# Nanobody substitutions against a phage HNHc domain protein

The target is an HNHc domain containing protein from an uncultured Caudovirales phage.

Target sequence: MKRSTIRRTIKHKDPVTPGVRELVLKRDRGCIASRIGMPGLCGSQFGPSPYPTLEIDHVNNAGLGKRGPSTQENLVTLCGLHHRMKTEQGRIWRPKINDYLSELYSES

Starting nanobody, numbered sequentially along the chain: QVQLQESGGGLVQAGGSLRLSCAASGNTSRIIIMGWYRQAPGKERELVASIVGSSLTNYADSVKGRFTISRDNAKNTVYLQMNSLKPEDTAVYYCAAIDLDVDVEYGLNGGNYDYWGQGTQVTVSS

All the structures and binding outcomes here come from computation, and none has been measured.

## Gly53Tyr + Leu100Phe

The binder's Gly53, in CDR2, grazes target Glu103, and its Leu100, in CDR3, grazes target Arg27 and Leu104. What happens when both become aromatic?

Result: The variant is predicted to bind far more weakly than the start, with no reliable pose. Either ring might crowd the interface, but their effects cannot be separated.

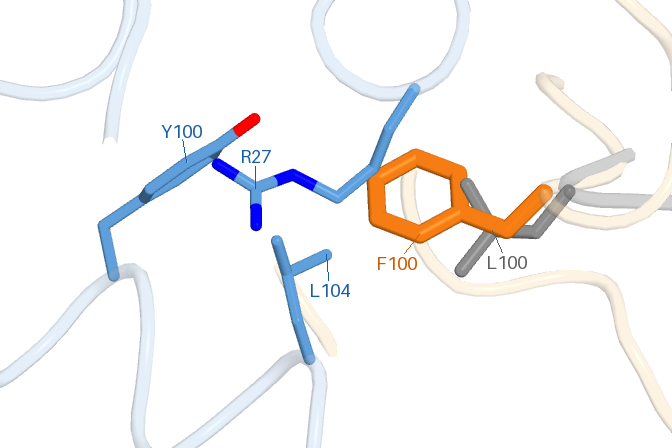
Leu100Phe is overlaid on the earlier pose near target Arg27, Tyr100 and Leu104, with the old side chain gray, the new one orange and target residues blue. The close-ups each come from a single predicted structure, whose polar contacts are dashed; the description keeps to bonds found in a majority of the models.

## Asp114Ser

In CDR3, the binder's Asp114 forms a salt bridge with target Arg29. Can a neutral serine take its place?

Result: The modelled interface deteriorates sharply, and no dependable pose emerges. Serine can hydrogen-bond but cannot balance arginine's charge, so the salt bridge probably anchors the loop.

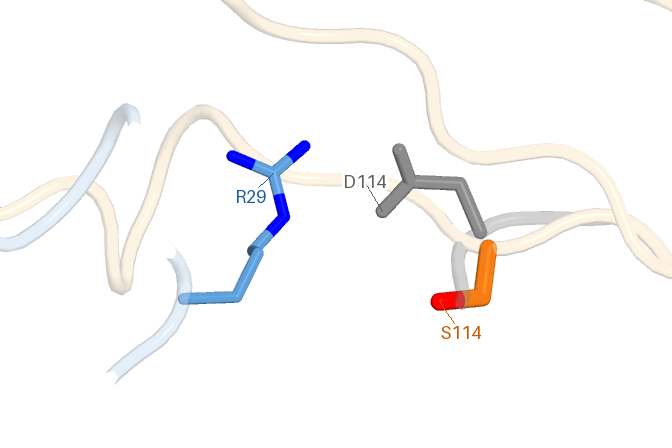
Asp114Ser is overlaid on the earlier pose beside target Arg29.

## Leu56Met

Leu56, in the binder's CDR2, rests against target Asp99 and Tyr100. What does a longer, more flexible side chain do here?

Result: Predicted binding is about the same, and the start remains the running best. Methionine also reaches target Ile36 and Lys96. However, binder Ser54 and Ser55 lose their hydrogen bonds to target Glu103, and binder Leu108 leaves target Leu54, so gains and losses may cancel.

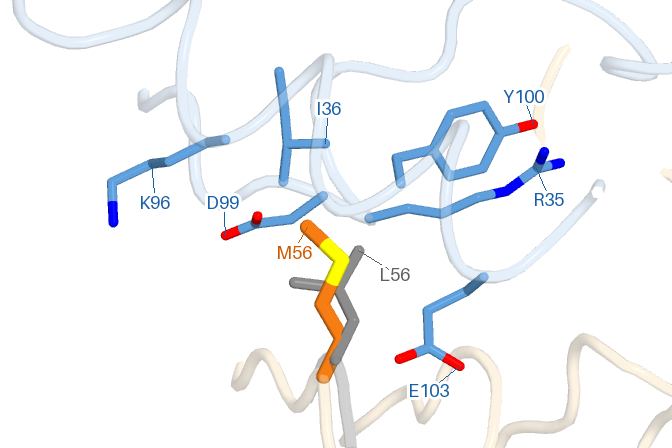
Leu56Met is shown with target Arg35, Ile36, Lys96, Asp99, Tyr100 and Glu103.

## Gly53Asp

Binder Gly53 only brushes target Glu103. How does an aspartate fare there?

Result: The predicted effect is strongly negative, leaving no trustworthy pose. Repulsion from Glu103 could contribute. Since the variant containing tyrosine here also fared badly, the position may simply lack room or need glycine's backbone flexibility.

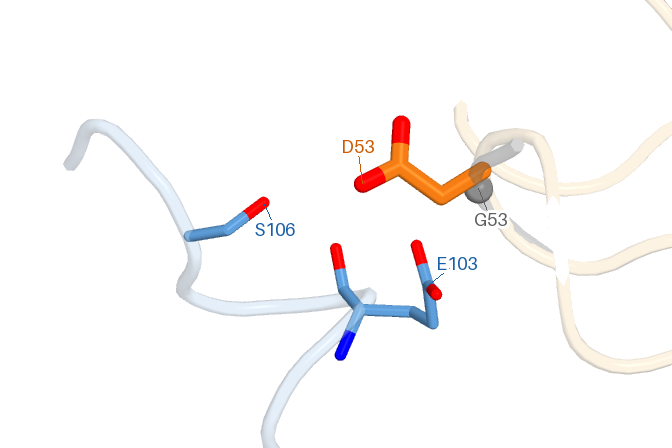
Gly53Asp is overlaid on the earlier pose near target Glu103 and Ser106.

## Leu108Val + Asn112Gly

In the binder's CDR3, Leu108 lies against target Leu54, and Asn112 against target Arg29. What follows from shrinking both?

Result: The modelled interface is essentially as good as before, and the pair is not kept. Val108 touches target Pro52 and Leu54, while Gly112 hardly meets Arg29. Binder Asn58 shifts its hydrogen bonding from the backbone of target Ser34 to that of Arg35 and Gly37, and touches Ile36. Valine seems to preserve enough hydrophobic contact.

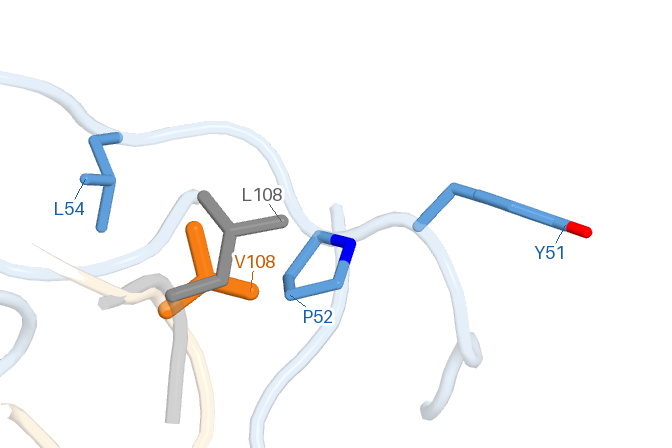
Leu108Val is shown with target Tyr51, Pro52 and Leu54.

## Tyr106Trp

The binder's CDR3 sets Tyr106 against target Leu25, Arg29 and Leu54. Does a larger ring change things?

Result: The computed effect is neutral, so tyrosine stays. Tryptophan keeps both leucines but loses Arg29, and binder Leu108 slips off target Leu54. Either ring appears able to cover this hydrophobic patch.

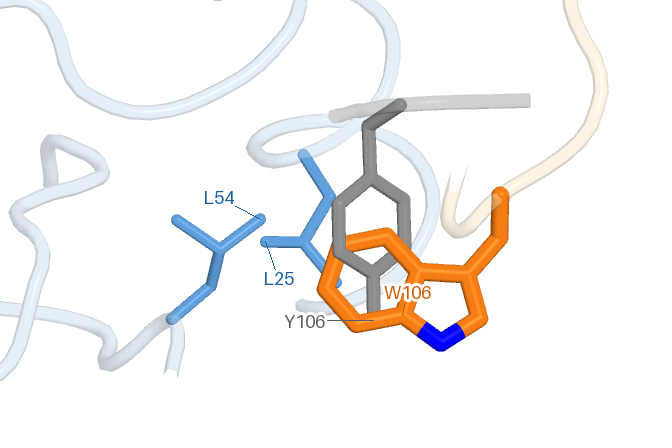
Tyr106Trp is shown with target Leu25 and Leu54, the old binder overlaid on the new pose.

## Val52Ile + Ile98Glu

Binder Val52, in CDR2, nestles against target Arg35, Tyr100 and Glu103, while binder Ile98, in CDR3, touches target Arg29. What comes of enlarging the first and charging the second?

Result: The pair is expected to hurt. Glu98 forms salt bridges with Arg29 and Arg35, but Ile52 loses Glu103. Binder Leu108 trades its contact with target Leu54 for a backbone hydrogen bond with Cys31. Stripping water from the glutamate may cost more than its bridges repay, though isoleucine could equally be responsible.

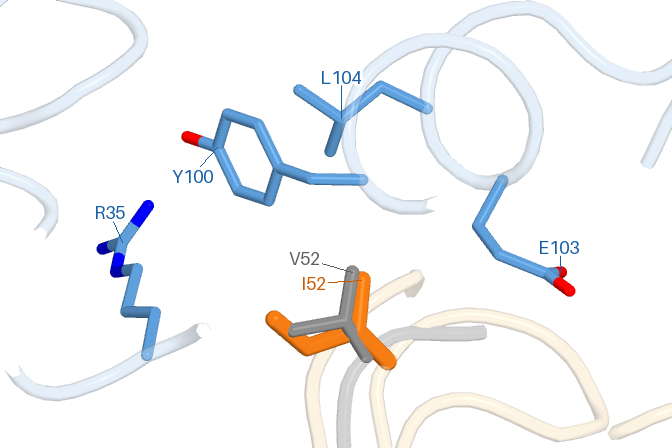
Val52Ile is shown with target Arg35, Tyr100, Glu103 and Leu104.

## Asp99Tyr

The backbone of binder Asp99, in CDR3, hydrogen-bonds to target Arg29. Does the side chain matter at such a position?

Result: Tyrosine is computed to be highly unfavorable, and the pose becomes uncertain. Aspartate may shape the loop that presents this backbone, or supply useful negative charge near the arginine.

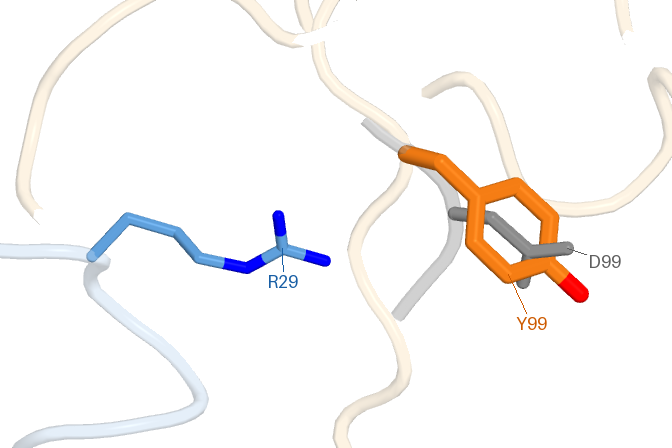
Asp99Tyr is shown with target Arg29.

## Gly107Ile

Gly107, in the binder's CDR3, skims target Arg29, Gly30 and Leu54. What does a branched hydrophobic residue do here?

Result: This variant is predicted to bind more tightly and becomes the running best. Ile107 itself only grazes Leu54. Binder Val104 gains packing and a backbone hydrogen bond with target Lys26, while binder Tyr106 loses target Arg29 and binder Leu108 loses target Leu54. Isoleucine may act by restricting the loop's shape.

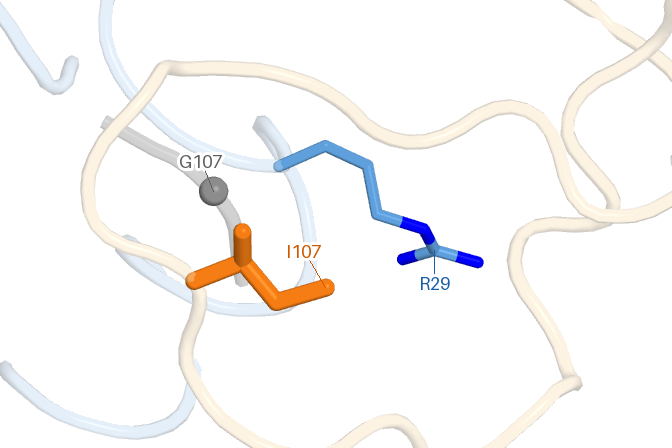
Gly107Ile is shown with target Arg29.

## Asn58Thr + Val104Thr

Binder Asn58, in CDR2, now hydrogen-bonds to the backbone of target Arg35 and Gly37 and touches Arg35 and Ile36. Binder Val104, in CDR3, touches target Lys26 and Arg29, with a backbone hydrogen bond to Lys26. How do threonines compare?

Result: The modelled interface improves, and both substitutions enter the running best. Thr58 hydrogen-bonds to the backbone of target Ser34 and packs along Ser34 through Gly37, while Thr104 keeps only Arg29. Binder Leu100 gains target Leu104, and binder Tyr106 gains target Lys26 and Arg29. Threonine's hydroxyl and methyl may suit the Ser34 stretch, but neither substitution can be credited alone.

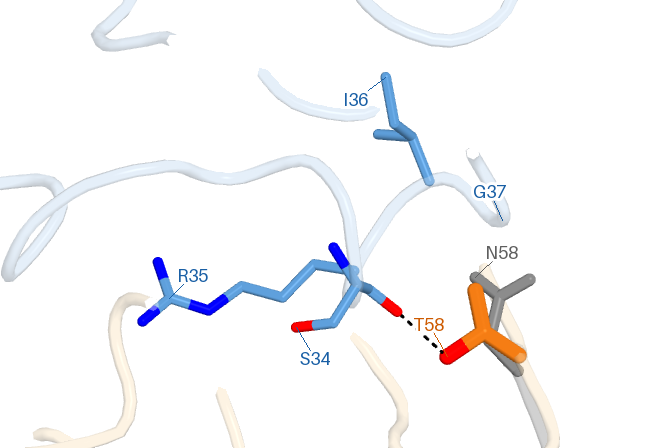
Asn58Thr is shown with target Ser34, Arg35, Ile36 and Gly37.

## Val52Glu + Tyr106Gln

Binder Val52 sits against target Arg35, Tyr100 and Glu103, and binder Tyr106 against target Leu25, Lys26, Arg29 and Leu54. Can flexible polar side chains serve instead?

Result: Predicted binding is much weaker than for the running best, with no convincing pose. Glutamate could be buried beside the acidic Glu103, and glutamine removes the ring covering the leucines. Either might explain the loss.

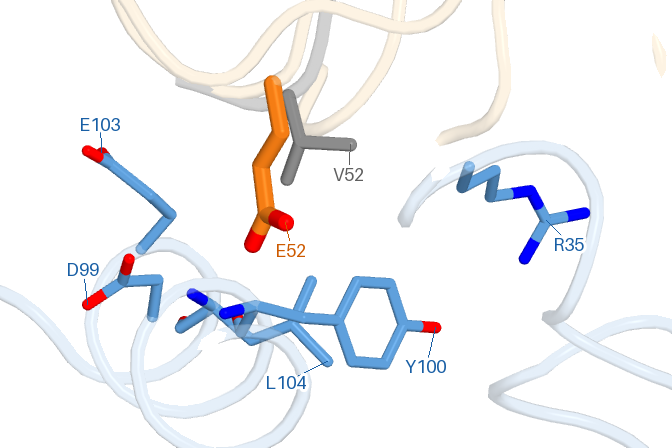
Val52Glu is overlaid on the earlier pose among target Arg35, Asp99, Tyr100, Glu103 and Leu104.

## Glu105Pro

Glu105, in the binder's CDR3, makes only glancing contact with target Lys26 and Arg29. What if proline replaces it?

Result: The substitution is expected to help and joins the running best. Pro105 has no lasting contact with the target, but binder Asp103 gains packing against target Lys26, and binder Ile33 against target Tyr100. Proline plausibly stiffens the loop in a suitable shape.

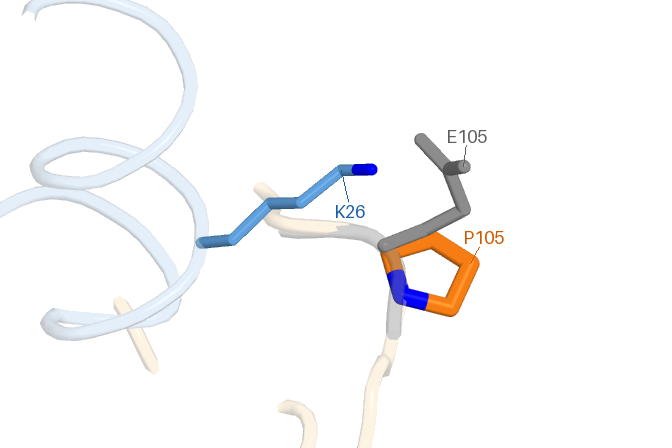
Glu105Pro is shown with target Lys26.

## Val102Leu

Binder Val102, in CDR3, hydrogen-bonds through its backbone to target Arg29. What difference does leucine make?

Result: The prediction hardly moves, and valine is retained. Leu102 loses the hydrogen bond and merely brushes Arg29, which suggests that this bond is dispensable.

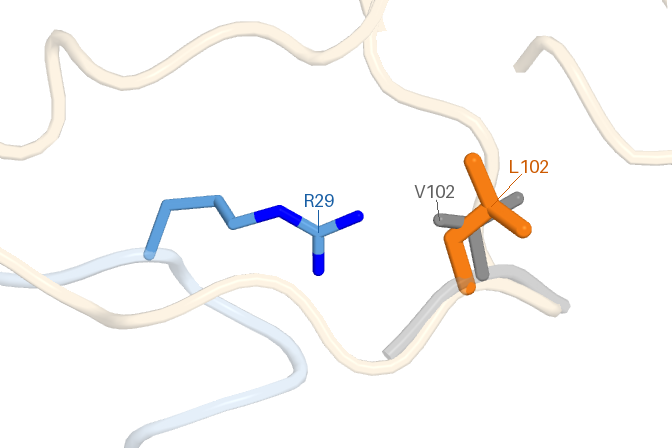
Val102Leu is shown with target Arg29.

## Leu108Trp + Tyr113Arg

In CDR3, binder Leu108 now touches target Cys42, Pro52 and Leu54 and shares a backbone hydrogen bond with Cys31. Binder Tyr113 grazes target Arg35. How do added bulk and positive charge fare?

Result: The pair is computed to be very unfavorable, yielding no credible pose. Tryptophan may overfill a site that accepts leucine or valine, or the new arginine may repel Arg35.

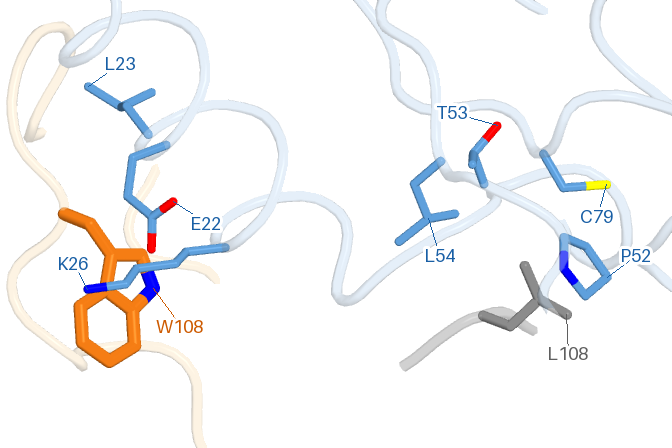
Leu108Trp is overlaid on the earlier pose with target Glu22, Leu23, Lys26, Pro52, Thr53, Leu54 and Cys79.

## Gly53Ser + Asp99Thr

Binder Gly53 lightly touches target Glu103, and the backbone of binder Asp99 bonds to target Arg29. What do small hydroxyl side chains do at these positions?

Result: The modelled interface deteriorates severely, and no pose is well supported. The cause could lie at either position, but every variant replacing Gly53 or Asp99 has fared badly, consistent with both helping to shape their loops.

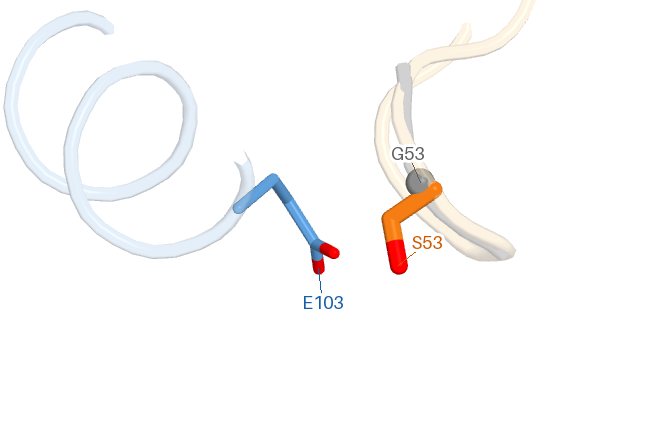
Gly53Ser is overlaid on the earlier pose near target Glu103.

## Asn109Asp

Asn109, in the binder's CDR3, leans on target Cys42. Does a charged residue of similar shape alter the outcome?

Result: Predicted binding is roughly unchanged, and asparagine stays. Asp109 still touches Cys42, though binder Ile33 loses target Tyr100. This contact seems indifferent to the added charge.

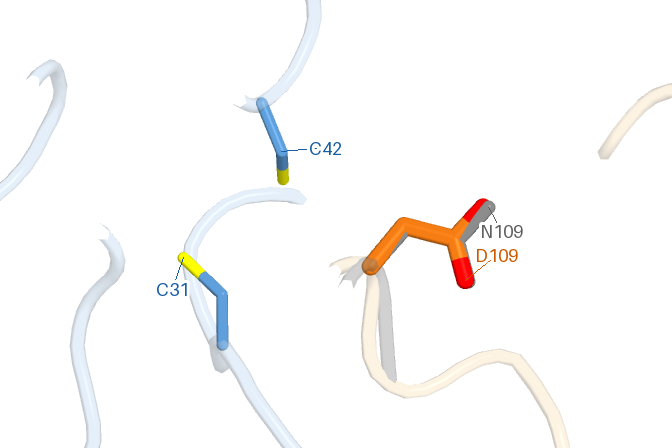
Asn109Asp is shown with target Cys31 and Cys42.

## Val102Leu + Asn109Asp

Binder Val102 has its backbone bond to target Arg29, and binder Asn109 touches target Cys42. What happens when their substitutions are combined?

Result: The predicted effect is again neutral, and the running best stands. Leu102 only skims Arg29, Asp109 keeps Cys42, and binder Leu100 loses target Leu104. The two substitutions show no sign of reinforcing each other.

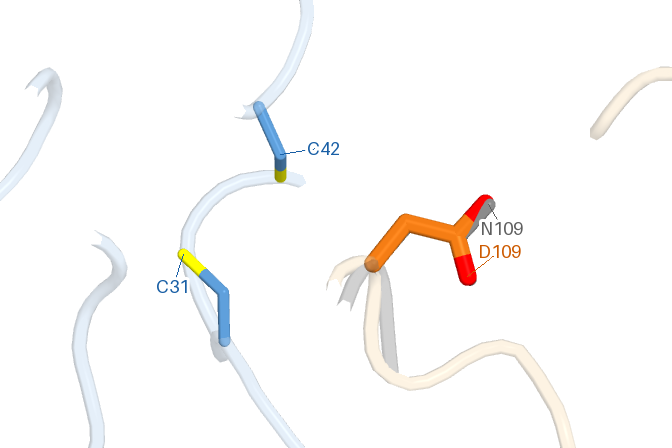
Asn109Asp, from the combined variant, is shown with target Cys31 and Cys42.

## The overall best design

The best design carries Asn58Thr + Val104Thr + Glu105Pro + Gly107Ile and is predicted to bind far more tightly than the start, with a confidently modelled interface.

Final sequence: QVQLQESGGGLVQAGGSLRLSCAASGNTSRIIIMGWYRQAPGKERELVASIVGSSLTTYADSVKGRFTISRDNAKNTVYLQMNSLKPEDTAVYYCAAIDLDVDTPYILNGGNYDYWGQGTQVTVSS

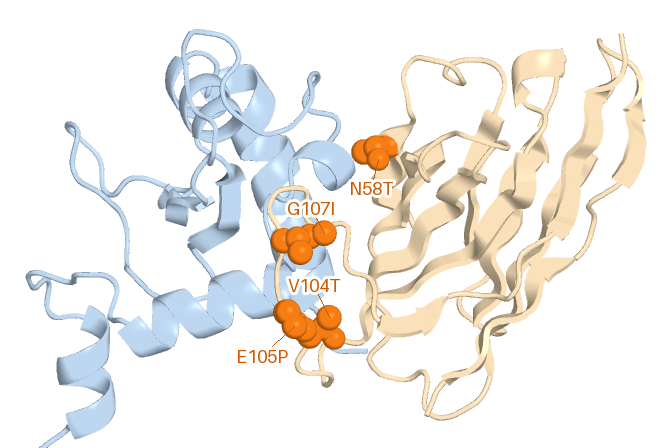
The final complex is shown with the target pale blue, the binder pale orange and the side chains that differ from the start as orange spheres.

## What this target wants from a binder

The predictions favor a CDR3 organized around target Arg29. Binder Asp114 supplies a salt bridge, Ile98 and Thr104 pack against the arginine, and the backbones of Asp99, Val102 and Ile107 hydrogen-bond to it. Binder Asp103 pairs with target Lys26. Pro105 and Ile107 are favored, probably for the shape they give the loop.

Target Leu25 and Leu54 appear to want an aromatic residue at binder position 106, where tyrosine also hydrogen-bonds to target Glu22. Beside it, binder position 108 suits a moderately sized aliphatic side chain against target Pro52 and Leu54.

Along the target helix bearing Tyr100 and Leu104, the models favor hydrophobic packing from binder Ile32, Ile33, Val52, Leu56 and Leu100. Binder Thr58, gained together with Thr104, fits target Ser34 through Gly37.

The predictions argue against replacing binder Gly53 or Asp99, or removing the charge of Asp114. With less certainty, because these changes came in pairs, they also disfavor glutamate at binder positions 52 and 98, isoleucine at 52, phenylalanine at 100, glutamine at 106, tryptophan at 108 and arginine at 113.